# Substitutions in a minibinder against a NUDIX hydrolase

The target is a NUDIX hydrolase from Alphaproteobacteria.

Target sequence: MELVGKSARQYAALPFRRSPDLEILLVTSRETGRWVIPKGWPMKGASPSAAAGREAMEEAGVTGRMAKSPLGAYAYVKFLKSGLGMACKVKVFALEVLDQRADWPEKAQRVTRWFPAGEAAAAVHERSLARIIRKFAKTGGRERGKGKGGGS

Starting minibinder: MSPLEQLFEALEELVRSSTDQTGEDLRFNFEDFVDEADSRGLLDAEGMAELRAYLPRFDELLAEWRARNAAQ

All structures and binding outcomes are predictions from modeled complexes, not measurements.

## Contacts along helices 1 and 2

L4D+R40L changes binder Leu4, which has no steady contact, and Arg40, which hydrogen-bonds to the backbone of target Glu31 and packs against Phe79. If tested, it should fall far behind the template (the best design so far, here the starting one). No reliable pose emerges. Leucine cannot donate that hydrogen bond, though either substitution could be responsible.

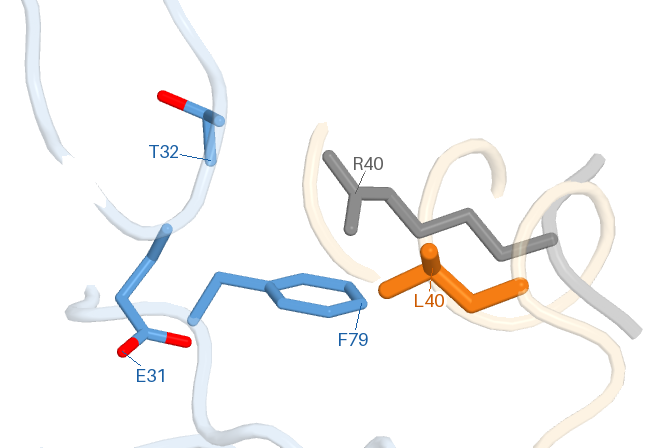
R40L laid onto the earlier pose near target Glu31, Thr32 and Phe79, with the old side chain gray, the new one orange and target residues blue. The close-ups each come from a single predicted structure, whose polar contacts are dashed; a bond that most other predictions lack is treated as absent in the text.

L14E+D32H replaces Leu14, which lies against target Ser7, and Asp32, which forms a salt bridge with target Arg34 and a hydrogen bond with His125. Predicted binding is greatly weakened. Glu14 hydrogen-bonds to target Ser7, but His32 holds neither former partner, a loss that may outweigh the gain.

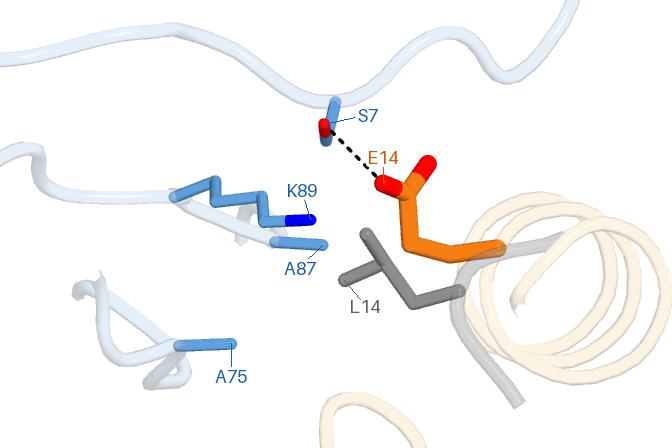
L14E with target Ser7, Ala75, Ala87 and Lys89.

F28D+N29Q alters Phe28, which rests on target Arg127, and Asn29, which grazes target Tyr76, Val77, His125 and Glu126. The pair loosens modeled binding. Asp28 forms a salt bridge with target Arg127 and Gln29 packs against Tyr76 and Glu126, but binder Asp32 loses its salt bridge. The new charge pair may be a poor trade for ring packing.

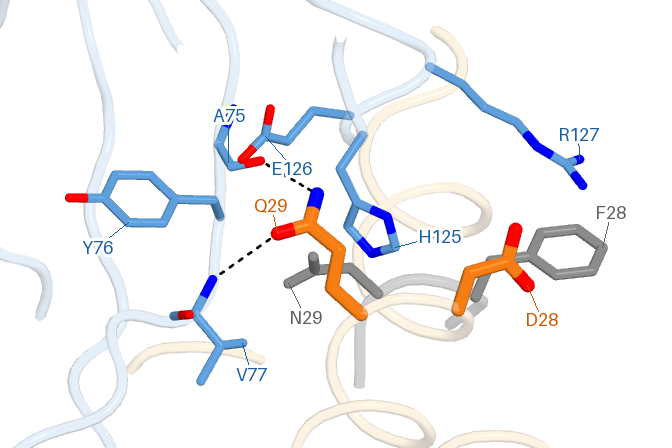
F28D+N29Q with target Tyr76, Val77, Glu126 and Arg127.

A10V+E36K changes Ala10, which touches target Lys6, and Glu36, which pairs with target Arg34 and contacts Phe79. It should come out well behind the template. Its placement is uncertain; valine may crowd helix 1 against the target, and lysine would face a like charge.

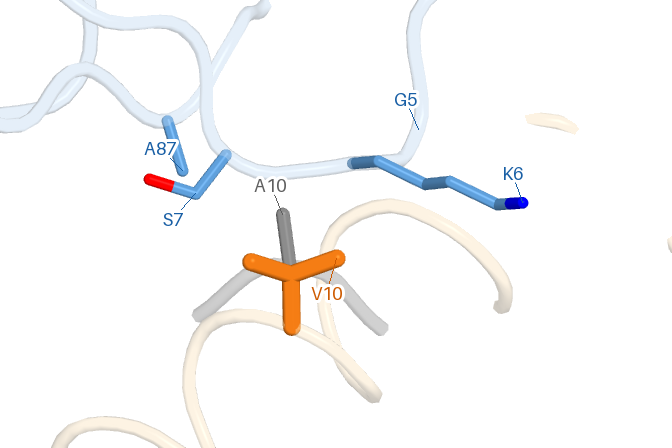
A10V with target Gly5, Lys6, Ser7 and Ala87.

L7K+L42I replaces Leu7, which sits on target Val77, Gly85, Met86 and Ala87, and loop residue Leu42, which contacts target Phe79 and Gly83. The prediction is much weaker binding. No dependable complex forms, plausibly because lysine brings a charge onto a nonpolar patch.

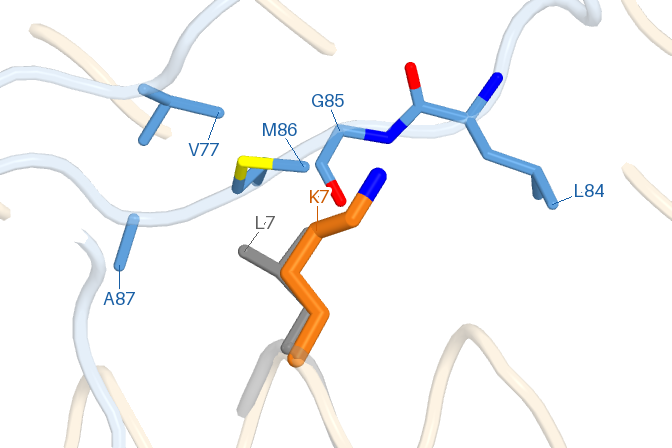
L7K laid onto the earlier pose near target Val77, Gly85, Met86 and Ala87.

Q21F+F28H removes Gln21, which hydrogen-bonds to target Arg131, and the Phe28 ring on target Arg127. Modeled binding is roughly preserved, and the template stays. Phe21 packs against target Tyr74, Ala75 and Lys89, while His28 keeps the Arg127 contact and bonds to the His125 backbone. Binder Glu13 loses its hold on target Gly5 and Lys6, perhaps canceling these gains.

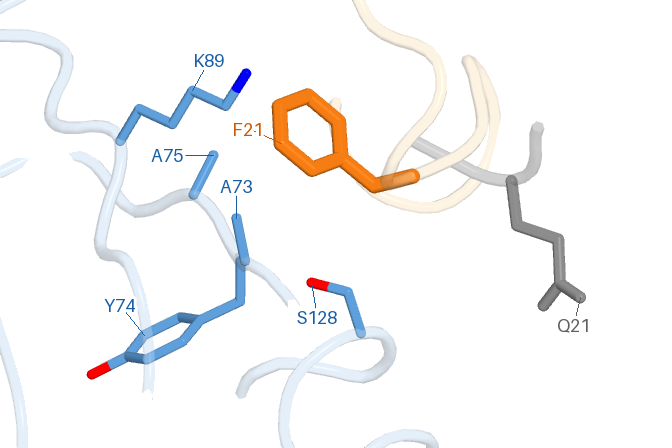
Q21F near target Tyr74, Ala75 and Lys89, with the old binder laid onto the new pose.

## Polar and aromatic contacts of helix 2

D32L+R40A replaces Asp32, the partner of target Arg34 and His125, and Arg40, the partner of target Glu31 and Phe79. It is expected to trail the template badly. Leu32 merely leans on His125 and Ala40 makes no lasting contact, so the loss of polar bonds at both sites is the likely cost.

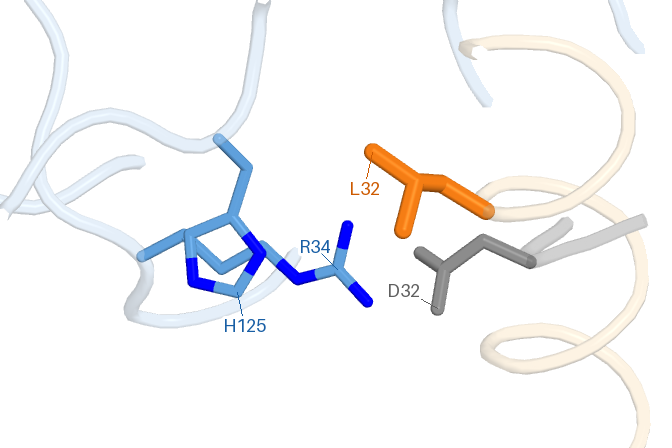
D32L with target Arg34 and His125.

T22D+F33Y changes Thr22, which has no steady contact, and Phe33, which covers target Val77, Phe79, Leu84 and Gly85. Predicted binding improves, and this mutant becomes the template. Asp22 hydrogen-bonds to target Ser128 and forms a salt bridge with Arg131. Tyr33 keeps the ring's packing and bonds to the target Gly85 backbone. Either addition could explain the gain.

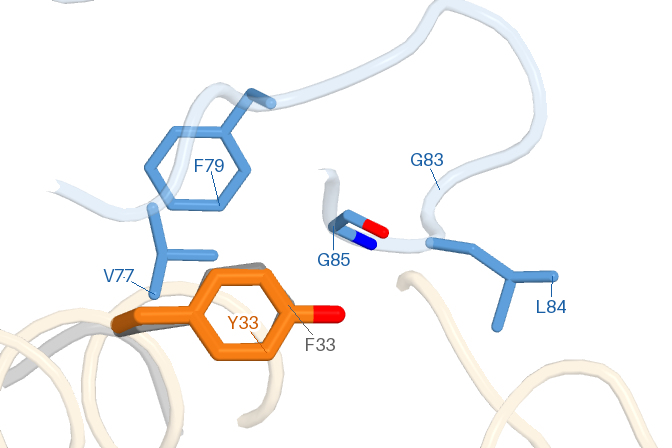
F33Y with target Val77, Phe79, Leu84 and Gly85.

F30N+E36D alters Phe30, which brushes target Val77, and shortens Glu36, the partner of target Arg34 and Phe79. The pair sharply loosens modeled binding, leaving no reliable pose. Aspartate keeps the charge but may lack the reach, while losing Phe30 could disturb the binder's own packing.

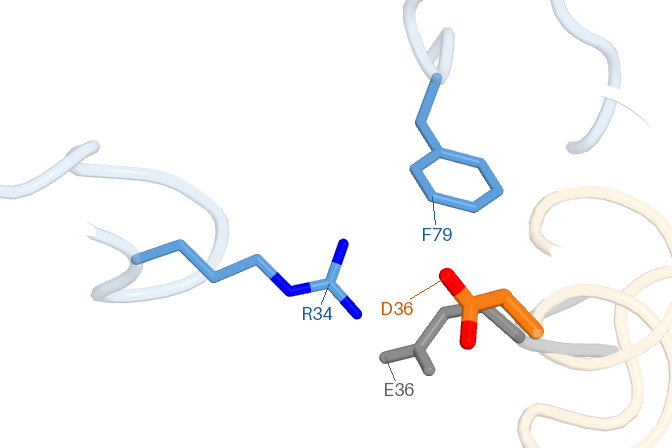
E36D with target Arg34 and Phe79.

D25T+F30I again changes Phe30, together with Asp25, which in this template contacts target Arg127, hydrogen-bonds to the side chain and backbone of Ser128, and pairs with Arg131. It should land far behind the template. Thr25 only packs against Ser128, and Ile30 has no stable contact. Losing the carboxylate's network probably contributes.

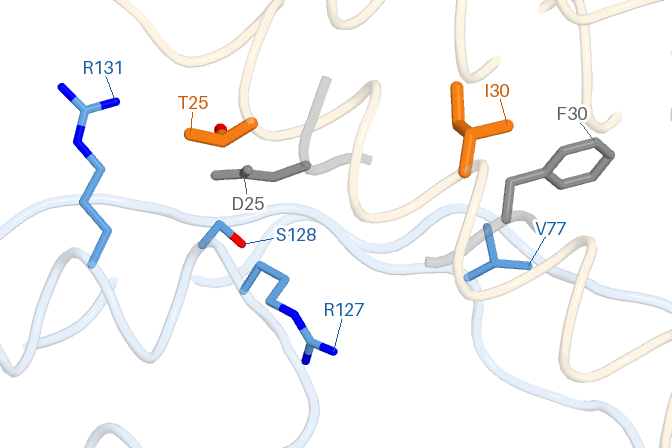
D25T+F30I with target Val77, Arg127, Ser128 and Arg131.

R40E+L43Y replaces Arg40, bonded to the target Glu31 backbone, and loop residue Leu43, which skims target Gly83 and Leu84. Computed binding is greatly weakened. Tyr43 remains peripheral, and Glu40 touches target Phe79 but cannot donate the hydrogen bond. Every substitution tried at position 40 removes this donor, suggesting that it matters, although none is tested alone.

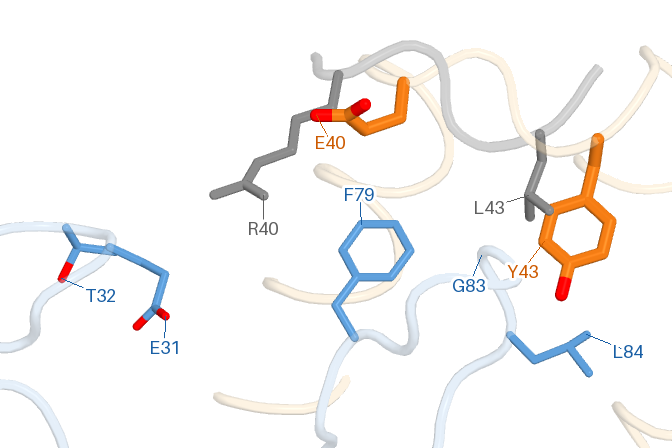
R40E+L43Y with target Glu31, Phe79, Gly83 and Leu84.

## Helix 1 and the start of helix 2

A10L+Q21G enlarges Ala10, now against target Lys6 and Ser7, and removes the Gln21 side chain from target Arg131. Modeled binding becomes much looser, with no well-defined pose. As with valine, bulk at position 10 may obstruct the approach, though glycine could also destabilize helix 2.

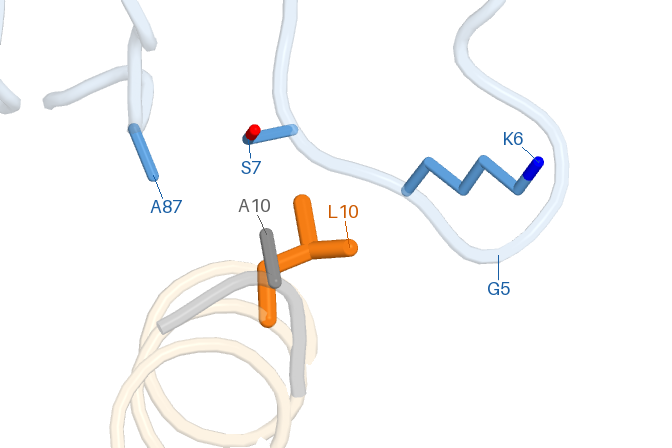
A10L with target Gly5, Lys6, Ser7 and Ala87.

F8W+A10G changes Phe8, which has no steady contact, and Ala10, beside target Lys6 and Ser7. It should come out ahead, and it becomes the template. Trp8 makes no steady contact either, and Gly10 only grazes the target. However, binder Glu13 gains a hydrogen bond to target Ser7, and binder Leu14 reaches target Ala87. Glycine may let the helix settle closer, although an indirect effect of tryptophan is possible.

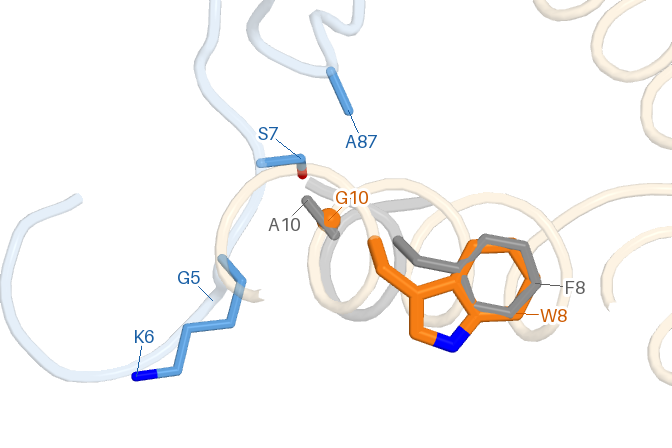
F8W+A10G with target Gly5, Lys6, Ser7 and Ala87.

L7N+D25P replaces Leu7, on target Gly85, Met86 and Ala87, and Asp25, engaged with target Arg127, Ser128 and Arg131. Binding is predicted to be far weaker, and no trustworthy pose is found. Asparagine likely suits the nonpolar patch poorly, while proline removes the carboxylate and may distort helix 2.

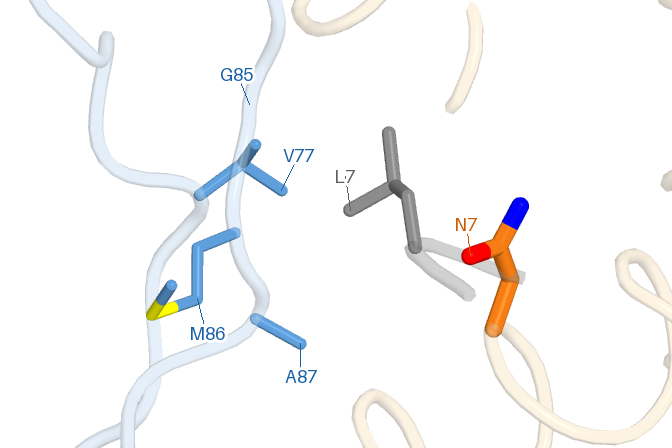
L7N laid onto the earlier pose near target Val77, Gly85, Met86 and Ala87.

## The middle of helix 2 and the loop beyond it

D25F+N29D removes the same Asp25 network and changes Asn29, which now contacts target Tyr76 and bonds to the Val77 backbone. The pair loosens predicted binding. Phe25 packs against target Arg127, Ser128 and Arg131 without polar bonds. Asp29 keeps its contacts but sits near the like charge of target Glu126. Both effects probably cost something, despite a new salt bridge from binder Asp20 to target Arg131.

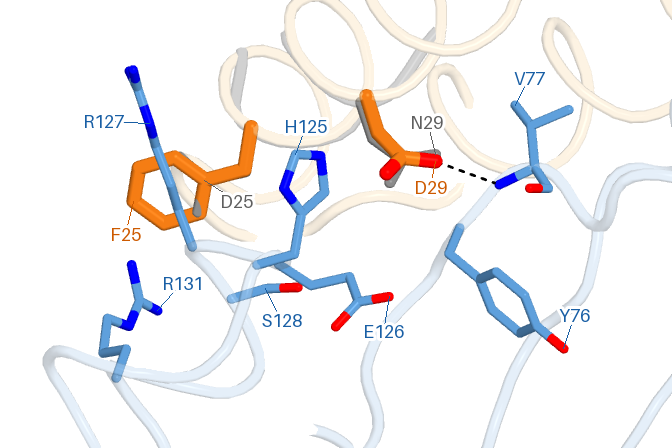
D25F+N29D with target Tyr76, Val77, Glu126, Arg127, Ser128 and Arg131.

D32Q+Y33F neutralizes Asp32, the partner of target Arg34 and His125, and reverts Tyr33, which packs against target Val77, Phe79 and Gly85 and bonds to the Gly85 backbone. It is expected to outperform the template, and takes its place. Unlike histidine or leucine, Gln32 keeps the hydrogen bond to His125, and Phe33 regains target Leu84. The lost salt bridge and tyrosine hydrogen bond therefore appear dispensable here, though the contacts do not fully explain the gain.

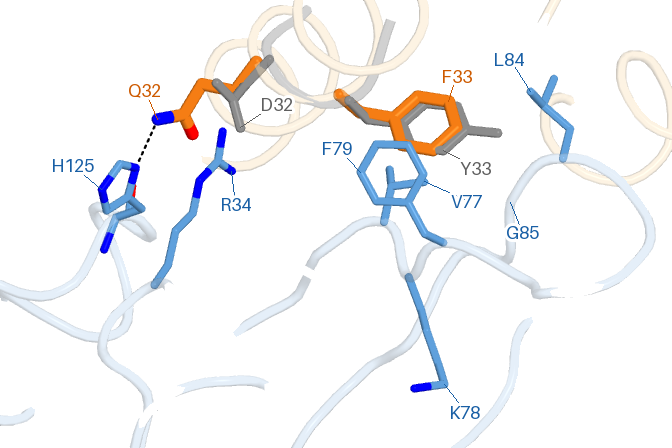
D32Q+Y33F with target Arg34, Val77, Phe79, Leu84, Gly85 and His125.

F28R+N29E replaces Phe28, on target Arg127, and Asn29, on target Tyr76 and the Val77 backbone. Computed binding weakens. Arg28 lies against target Arg127, and Glu29 lies against target Glu126 and loses the backbone bond. Repulsion at both sites is a likely cause.

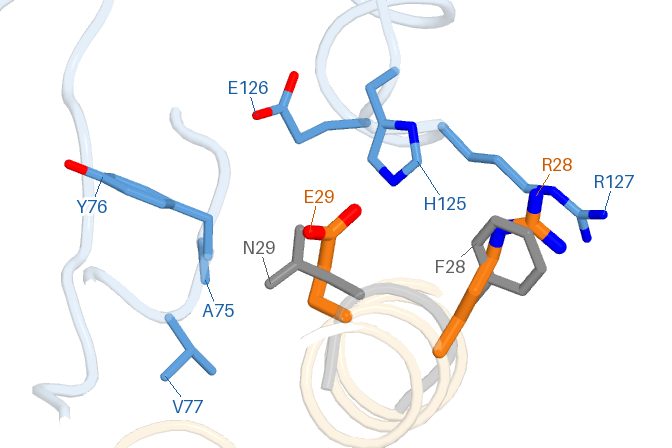
F28R+N29E with target Tyr76, Val77, Glu126 and Arg127.

D44S+G47Q changes Asp44 in the loop and Gly47 in helix 3, neither in steady contact with the target. Modeled binding is about the same, and the template is kept. Ser44 remains uninvolved and Gln47 just brushes target Leu84, consistent with both lying outside the main interface.

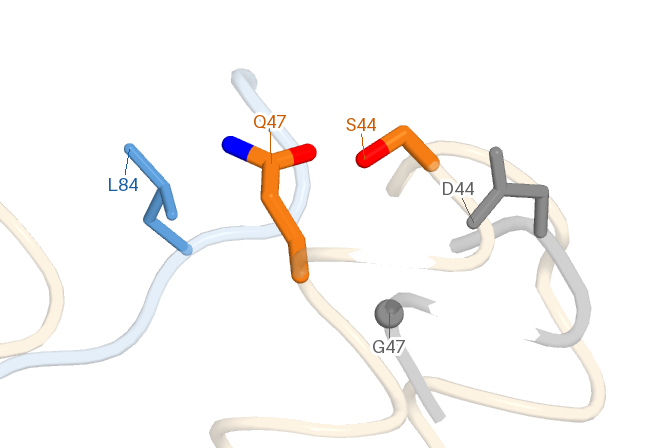
D44S+G47Q with target Leu84.

## The resulting interface

The best design carries F8W+A10G+T22D+D32Q. It is predicted to bind far better than the starting design, with a confidently modeled interface.

Final minibinder: MSPLEQLWEGLEELVRSSTDQDGEDLRFNFEQFVDEADSRGLLDAEGMAELRAYLPRFDELLAEWRARNAAQ

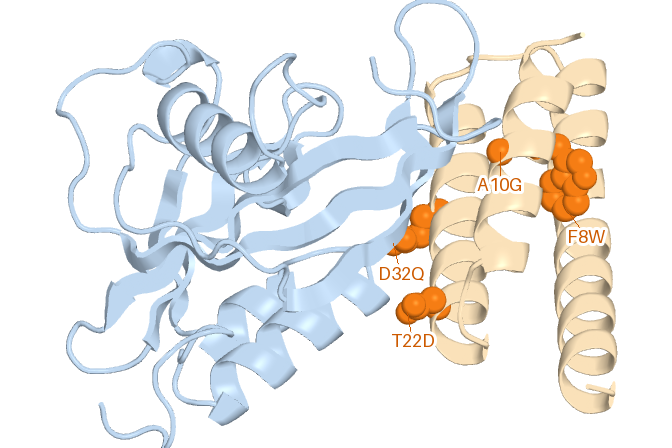
The whole final complex, with the target pale blue, the binder pale orange and side chains that differ from the start as orange spheres.

Because substitutions come in pairs, preferences at single positions are inferences. The predictions favor nonpolar cover for the target's strands: binder Leu7 and Phe33 share the patch around target Val77, Phe79 and Leu84 to Ala87, supported by binder Leu11, Leu14, Leu26 and Phe30. Binder position 10, facing target Lys6 and Ser7, seems to need glycine or alanine.

Around this patch, the models favor matched polar groups. Binder Asp22 and Asp25 engage target Ser128 and Arg131, with a ring at binder position 28 on target Arg127. Binder Asn29 bonds to the target Val77 backbone, binder Gln32 to target His125, binder Glu36 to target Arg34, and binder Arg40 to the target Glu31 backbone.

The predictions argue against polar residues at binder position 7, bulk at 10, charge at 28, and longer or acidic side chains at 29. They also disfavor replacing binder Asp25, Phe30 or Arg40, and shortening Glu36 or reversing its charge.